# Reading a minibinder interface on a DUF427 protein

A tryptophan sits in a loop of the target, just after a cysteine and a proline, offering a broad ring to pack against and an NH to donate a hydrogen bond. The target is a DUF427 domain-containing protein from Nisaea, and its partner here is a helical minibinder of 74 residues.

Target sequence: MFDQVLVARIGDTEIARAAERETLTIEGSVYFPPETVNFELLRESEMRTRCPWRGEALYYDVLDQDRIVTNAAWSYPRPTKKAARIRNFVSFWKEVIVSPL

Starting binder: DDEFDEYIRQVAEEFVEENMGGADPDLVERFVRIIRKAGLSEHELPVFVYILENSSATNLEEVREFLEEFLRER

Here is the predicted structure of the unmutated complex.
């Protein structure tokens, strides 16, 4: 049983931390439970995307000290039935790196 | 992957129908080829569709130009 901790970071700043078994990996993207995410570092943006298999994605800018990385995180507040497990989970891309401790 | 390919085709059909004078199968296939060649992930494709929908693109040359820009920003 592999019980590794995954961390989402921008530079040296930690945005999320969770045991790997609490996360979901879907098509190469790691999704963190909302309770493991530091939302003080996120600011909701106006960007939205829609896909038929997961639904509408809500986007966030990531705040790195006094810099803003636009649309570097997303979540599905109302996912499709197929994707219900990822409801409100947050995933990251661009300058936000997910790696083990 | 079946859903990914189906989504690419659906996007192509909608774009061609809305912007290029109707559902020309040759134009749909050209669009599909352009997107498949880019190798977009299943997260990247909806983002590119968002960019395209908020653009002024109405033909395949413009789609290709937006796609090249998107890939440079990866």
């Amino acid at each position: 049983m592999f019980d590794q901790v995954l961390v989402a970071r921008i530079g040296d700043t930690e945005i999320a931390r969770a045991a790997e078994r609490e996360t979901l990996t879907i098509e190469g993207s790691v999704y963190f439970p909302p309770e493991t995410v530091n939302f003080e570092l996120l600011r909701e943006s106006e960007m939205r995307t829609r896909c038929p298999w997961r639904g509408e994605a809500l986007y966030y800018d990531v705040l790195d000290q006094d810099r803003i990385v636009t649309n570097a995180a997303w979540s599905y507040p109302r996912p499709t039935k197929k994707a219900a497990r990822i409801r409100n989970f947050v995933s990251f891309w661009k300058e936000v790196i997910v790696s083990p401790l | 992957d079946d859903e990914f390919d189906e989504y690419i085709r659906q996007v192509a059909e909608e774009f061609v129908e809305e912007n290029m004078g109707g559902a020309d199968p040759d134009l749909v296939e050209r669009f599909v080829r352009i997107i498949r060649k880019a190798g977009l992930s299943e997260h990247e494709l909806p983002v590119f569709v968002y960019i395209l929908e908020n653009s002024s693109a109405t033909n395949l040359e413009e789609v290709r130009e937006f796609l090249e820009e998107f890939l440079r920003e990866r």

The structures are models, so every effect on binding is predicted rather than measured. Each design mutates the best binder so far, called the reference, and is compared with it.

## Where helices 1 and 3 meet the target

Binder P46, in helix 3, rests against target C51. What follows from P to A at position 46?

Prediction: The mutation is computed to be favorable, and A46 enters the reference. Alanine only grazes target T49, R50 and C51, while binder H43 gains a hydrogen bond to target Y59. Replacing proline restores a backbone NH, which may let the helix settle better.

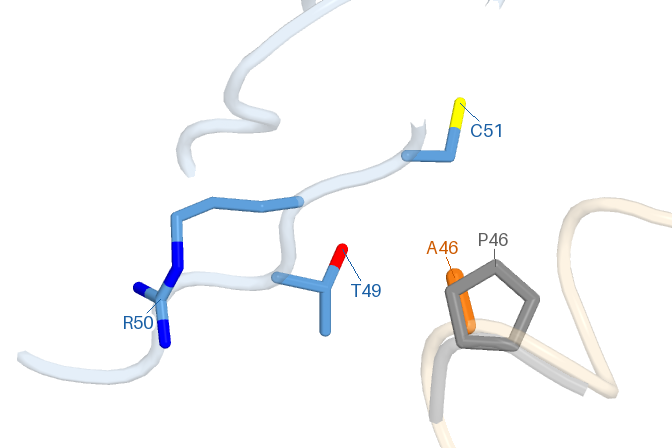
P to A at position 46, with the old side chain gray, the new one orange, and target T49, R50 and C51 blue. The close-ups each come from a single predicted structure, whose polar contacts are dashed; a bond that most other predictions lack is treated as absent in the text.

In helix 1, binder F4 touches target W53, while binder Y7 meets target P52 and W53 and hydrogen bonds to the R50 backbone. Binder S41, in a loop, brushes target E27. What about F to M at position 4, Y to F at position 7 and S to T at position 41?

Prediction: Predicted binding is improved, and all three carry forward. F7 lies against target C51 and P52, and T41 against E27. M4 has no stable contact here, and binder F70 leaves target W93. Threonine's extra methyl may improve packing, but no mutation can be credited alone.

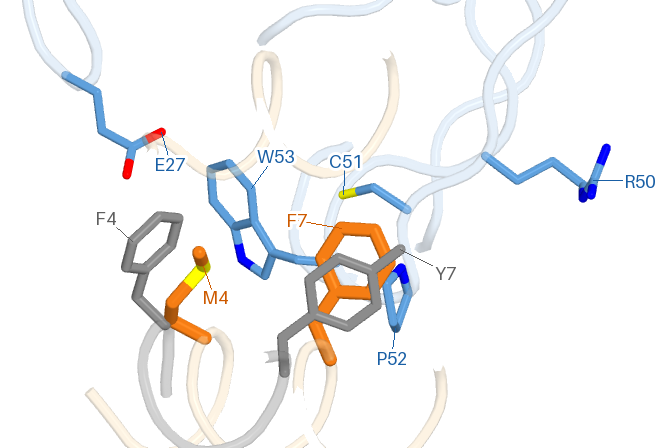
Y to F at position 7 and F to M at position 4, with target E27, R50, C51, P52 and W53.

Binder V16, in helix 1, makes no lasting target contact. Binder E42, in helix 3, forms a salt bridge with target R54 and a backbone hydrogen bond to E27, but also presses against that like-charged residue. How do V to Y at position 16 and E to A at position 42 fare?

Prediction: The pair is computed to be favorable and joins the reference. A42 keeps the backbone bond and touches target W53, while Y16 stays off the target. Relief of repulsion might outweigh the lost salt bridge, or Y16 might help within the binder.

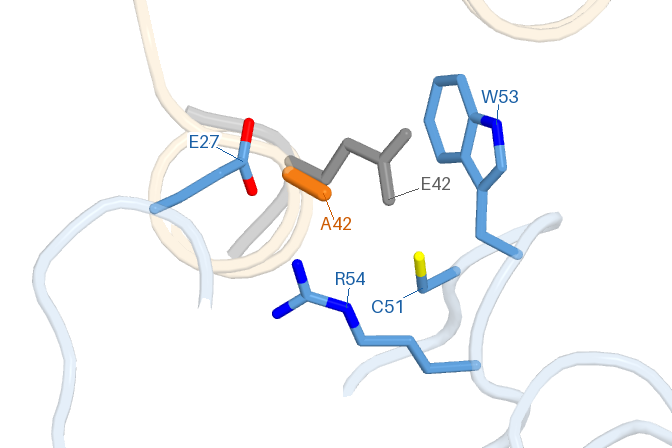
E to A at position 42, among target E27, C51, W53 and R54.

## The aromatic patch and its surroundings

Binder E3, in helix 1, packs and hydrogen bonds with target W53 and pairs with K82. Binder H43, in helix 3, nestles among target Y59, W74 and W93, bonding to Y59; loop residue D24 has no regular target partner. What happens with E to R at position 3, D to N at position 24 and H to Q at position 43?

Prediction: Predicted binding is greatly reduced. R3 touches target P52 but brings positive charge near K82. Q43 keeps the Y59 bond yet packs only against W74, and N24 remains unengaged. Both repulsion and lost ring packing plausibly contribute.

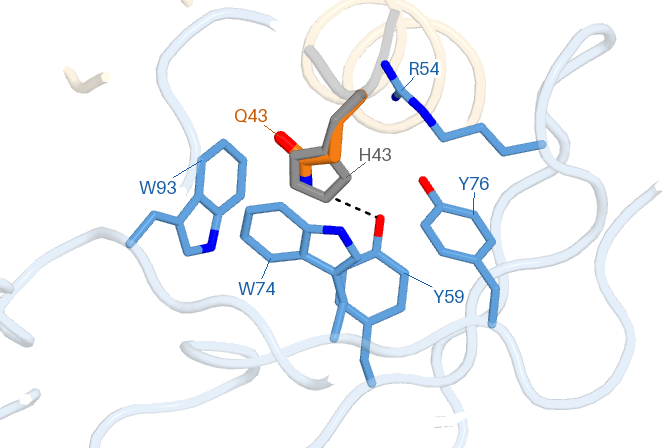
H to Q at position 43, with target Y59, W74, Y76 and W93.

Binder D26, in helix 2, has no persistent target contact. Does D to G at position 26 matter?

Prediction: Predicted binding is essentially unchanged, so D26 stays. Glycine makes no contact either, and its flexibility appears tolerable here.

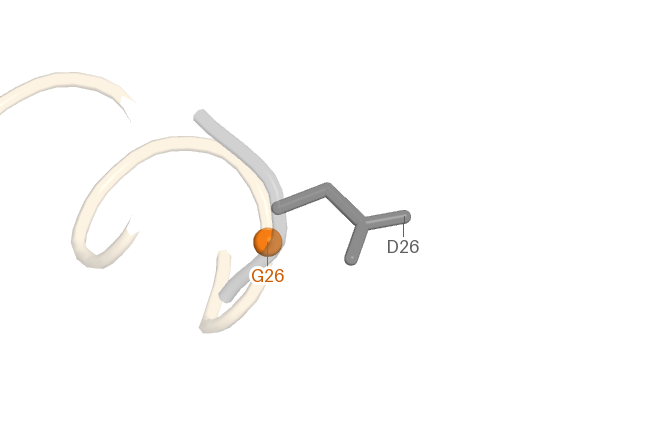
D to G at position 26, with no target residue near enough to draw.

Binder T41 leans on target E27 from the loop before helix 3. What does T to K at position 41 do?

Prediction: This is computed to be strongly unfavorable. K41 touches target E27 and hydrogen bonds to its backbone, but binder H43 loses its packing against target Y59. Serine and threonine often cap the start of a helix, so lysine may unsettle the turn that holds H43.

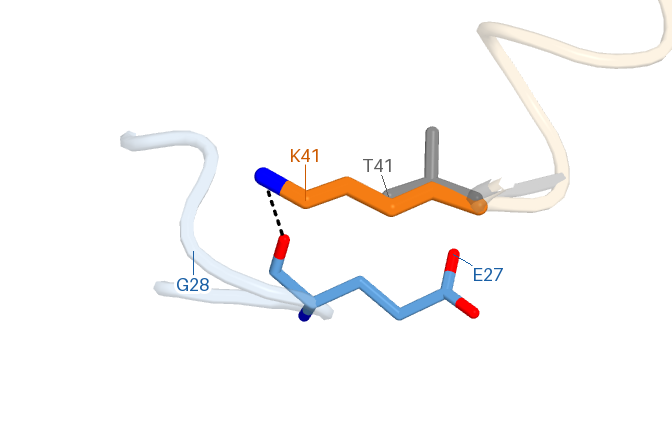
T to K at position 41, beside target E27 and G28.

Binder F7 now contacts target R50 and P52, while binder A42 meets target W53 and the E27 side chain. What if we restore two starting residues, with F to Y at position 7 and A to E at position 42?

Prediction: The pair is computed to be about neutral, and the reference holds. Y7 covers target P52 and W53, and E42 regains both the R54 salt bridge and the repulsion from E27. Either the two mutations offset each other or neither matters much, which cautions against crediting F7 or A42 for the earlier gains.

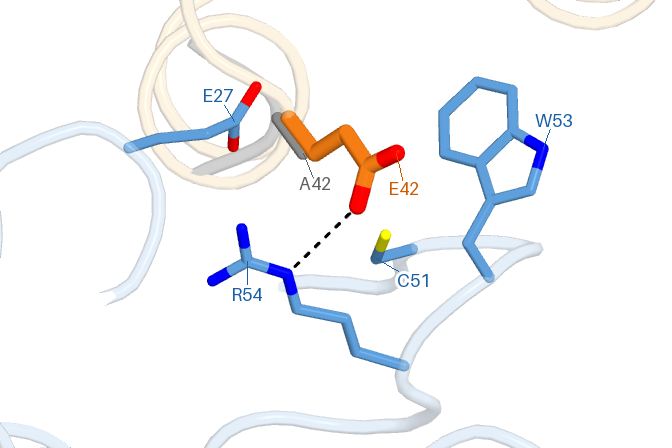
A to E at position 42, with target E27, C51, W53 and R54.

Binder D1, at the chain's tip, packs and hydrogen bonds with target W53. In helix 3, binder H43 occupies the aromatic patch and V47 touches target M47 and W93. What comes of D to L at position 1, H to M at position 43 and V to I at position 47?

Prediction: Predicted binding is sharply reduced. L1 lets go of target W53, and I47 retains only W93. M43 touches W74 and makes a backbone hydrogen bond to E27, but loses Y59 and W93. With losses at all three positions, the cost may be shared.

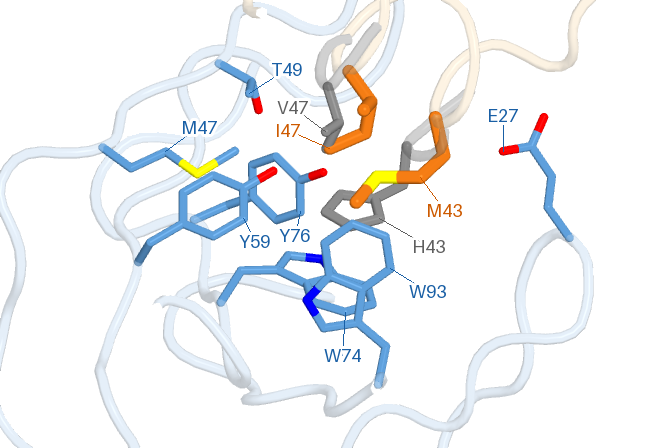
H to M at position 43 and V to I at position 47, with target E27, M47, Y59, W74 and W93.

And H to M at position 43 alone, replacing the ring that contacts target Y59, W74 and W93?

Prediction: It is computed to be unfavorable, though less so than the triple mutation. Methionine reaches both tryptophans but neither packs nor bonds with Y59. The patch seems to prefer histidine's combination of a flat ring and polar nitrogens.

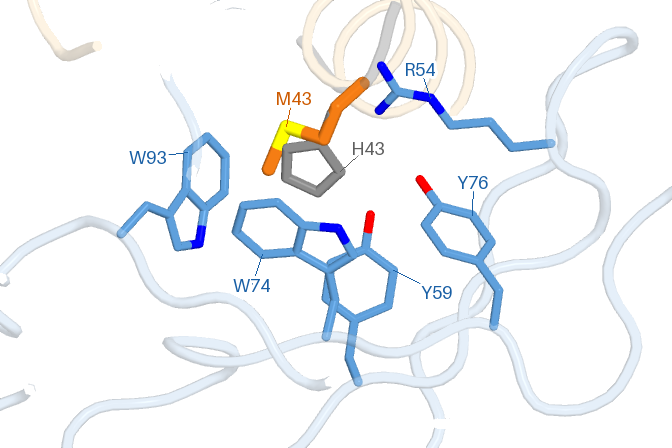
H to M at position 43, among target Y59, W74, Y76 and W93.

## The target segment from R50 to W53

In the current reference, binder M4 lies against target W53. How does M to W at position 4 compare?

Prediction: Predicted binding is about the same, and M4 remains. Tryptophan contacts the same target ring, so extra bulk apparently adds little.

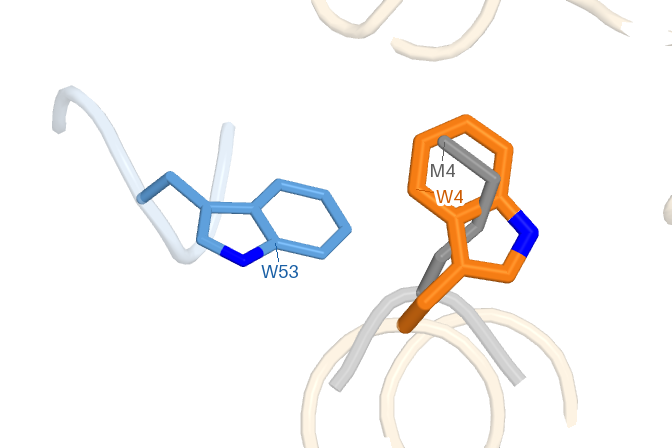
M to W at position 4, next to target W53.

Binder V49, in helix 3, only skims target R50. What is the effect of V to A at position 49?

Prediction: The mutation is computed to be roughly neutral and is not kept. A49 has no lasting contact, and binder F7 shifts from target R50 to C51. Valine's glancing touch probably contributes little.

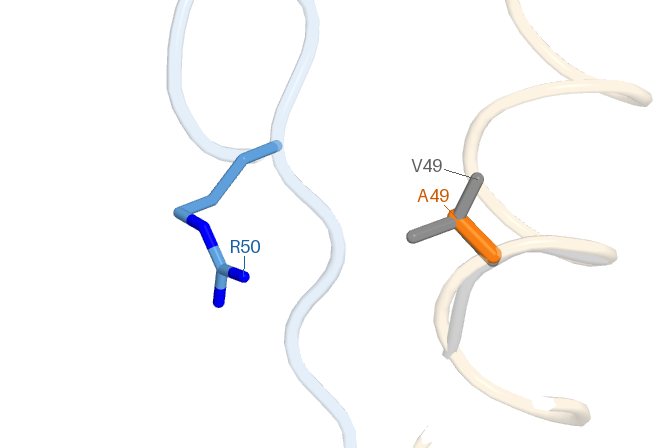
V to A at position 49, near target R50.

The ring of binder F7 rests on target R50 and P52. What about F to L at position 7?

Prediction: Predicted binding is reduced. L7 contacts target P52 and W53, and binder E3 loses its salt bridge to target K82. Aromatic rings stack well on proline, so phenylalanine or tyrosine may position helix 1 better than leucine does.

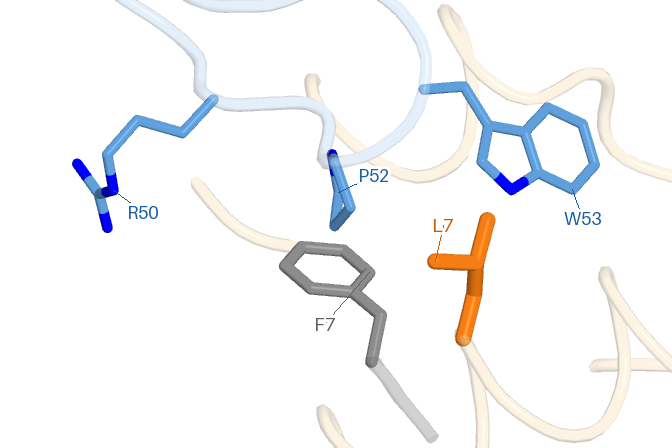
F to L at position 7, with target R50, P52 and W53.

Binder A46 lightly touches target T49, R50 and C51, and binder V49 grazes R50. Where do A to D at position 46 and V to A at position 49 lead?

Prediction: The design is computed to be highly unfavorable. No reliable bound arrangement emerges, so its contacts cannot be read. Since A49 alone is tolerated, suspicion falls on D46, whose charge may be stripped of water in a tight space.

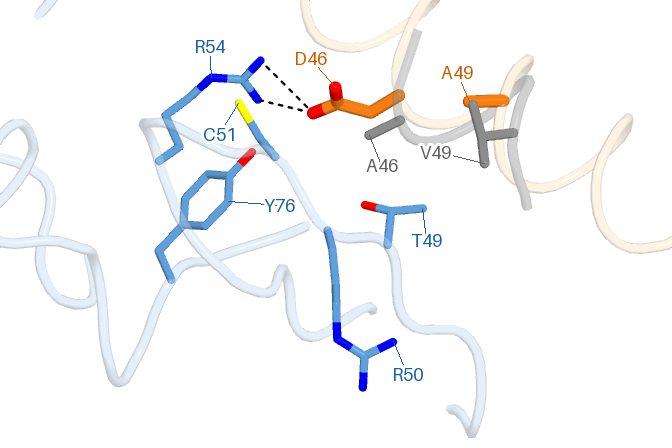
A to D at position 46 and V to A at position 49, with target T49, R50, C51, R54 and Y76.

## The first turns of helices 1 and 3

Binder E3 engages target W53 and K82, whereas binder E44, in helix 3, has no consistent target partner. What results from E to D at position 3 and E to R at position 44?

Prediction: Together they leave predicted binding reduced. D3 keeps the salt bridge and W53 packing but loses the hydrogen bond, perhaps through shorter reach. Binder H43 also stops packing against target Y59. Either mutation could be responsible.

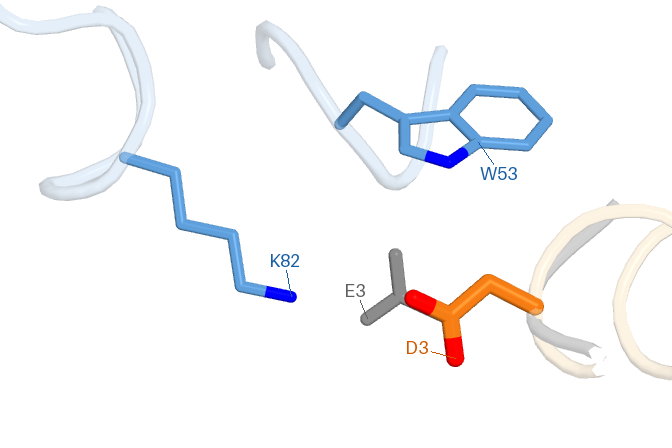
E to D at position 3, with target W53 and K82.

Now take binder E44 by itself, still without a firm target contact. How does E to N at position 44 fare?

Prediction: Predicted binding is greatly reduced. N44 brushes target W93 and binder R74 gains contact with that ring, but H43 again loses its packing on target Y59. Direct contacts at position 44 do not explain so large an effect. Glutamate may help T41 cap helix 3 and so orient H43.

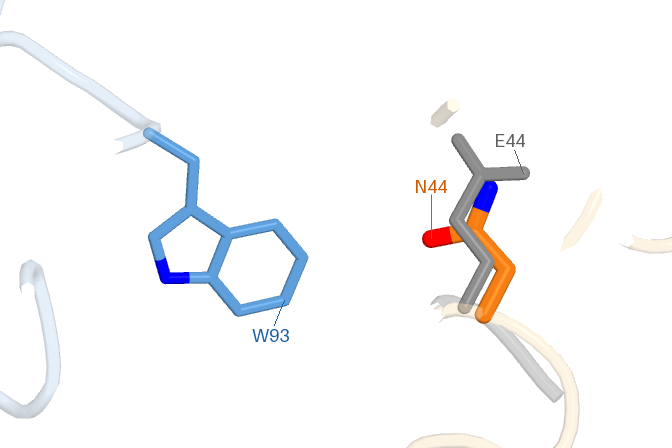
E to N at position 44, near target W93.

Binder E3 bonds with target W53 and K82, A42 meets target E27 and W53, and E44 has no steady partner there. What of E to L at position 3, A to L at position 42 and E to K at position 44?

Prediction: The combination is computed to be very unfavorable. L3 touches target P52 and W53 without either polar bond, L42 keeps alanine's contacts, and K44 makes none. Binder H43 switches its hydrogen bond from target Y59 to Y76 and leaves W93; binder F7 loses target R50, while A46 gains C51. Removing the two glutamates is a plausible cause, though nothing is isolated.

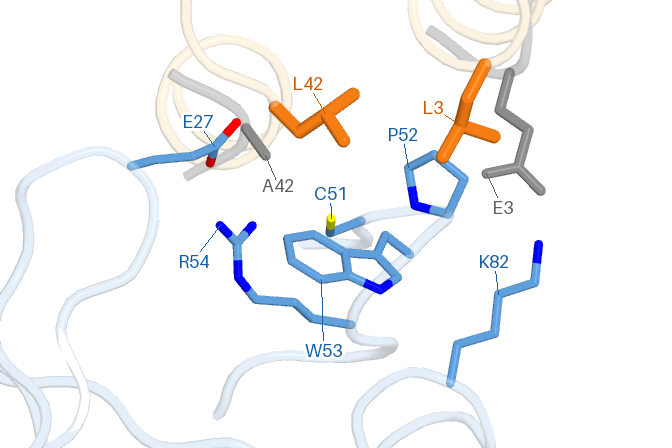
A to L at position 42 and E to L at position 3, with target E27, P52, W53 and K82.

Binder M4 and A42 both touch target W53, and binder V49 skims target R50. What follows from M to L at position 4, A to E at position 42 and V to A at position 49?

Prediction: Predicted binding is reduced, and the reference stands. L4 and A49 lack stable contacts, E42 pairs with target R54 while crowding E27, and binder F7 slides from target R50 to C51. Losing W53 packing at both positions 4 and 42 may account for the decline.

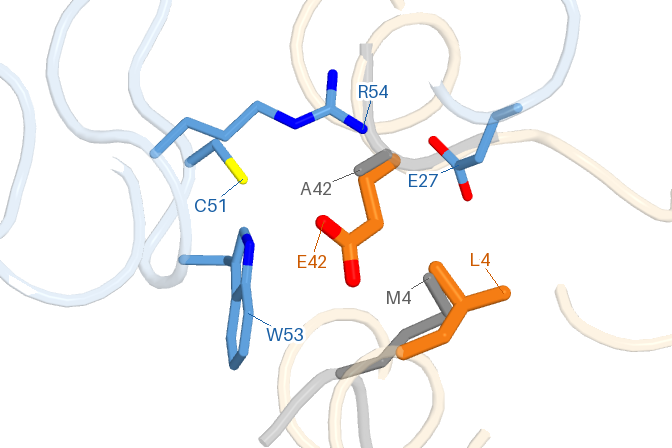
A to E at position 42 and M to L at position 4, with target E27, C51, W53 and R54.

## The whole interface

The best design overall carries M4, F7, Y16, T41, A42 and A46. Its predicted binding is greatly improved over the start, and its interface is modelled with confidence.

Final binder: DDEMDEFIRQVAEEFYEENMGGADPDLVERFVRIIRKAGLTAHELAVFVYILENSSATNLEEVREFLEEFLRER

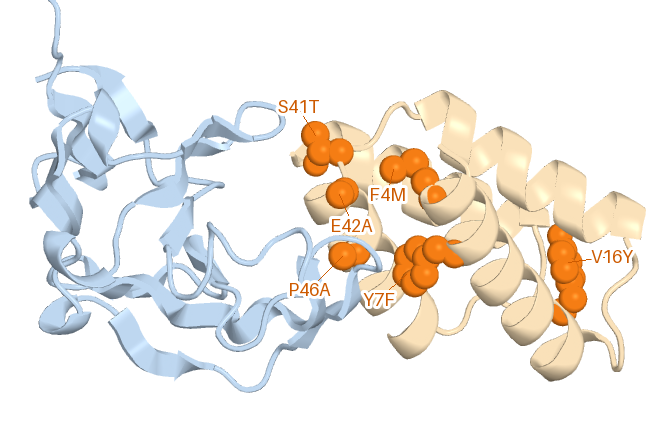
The final complex, with the target pale blue, the binder pale orange and the side chains that differ from the start as orange spheres.

What, then, does this target want? On helix 3, the predictions favor histidine at position 43, packed among target Y59, W74 and W93 and hydrogen bonded to Y59. They also favor T41 and E44, which may hold it in place, and a small, uncharged alanine at position 46. Position 42 accommodates alanine or, in some combinations, glutamate. Farther along, binder V47 and Y50 cover target M47, and binder E53 pairs with target R50, though none of these is tested alone.

On helix 1, the predictions favor an aromatic ring at position 7 against target P52. They also lean toward glutamate at position 3, reaching target W53 and K82, although it is only ever mutated alongside other residues. Methionine or tryptophan at position 4 can cover W53.

The predictions argue against lysine at position 41, methionine at 43, asparagine at 44, leucine at 7 and probably aspartate at 46. Above all, they favor preserving the fit of binder H43 against target Y59: every design that weakens it is computed to bind less well, even when the histidine itself is left in place.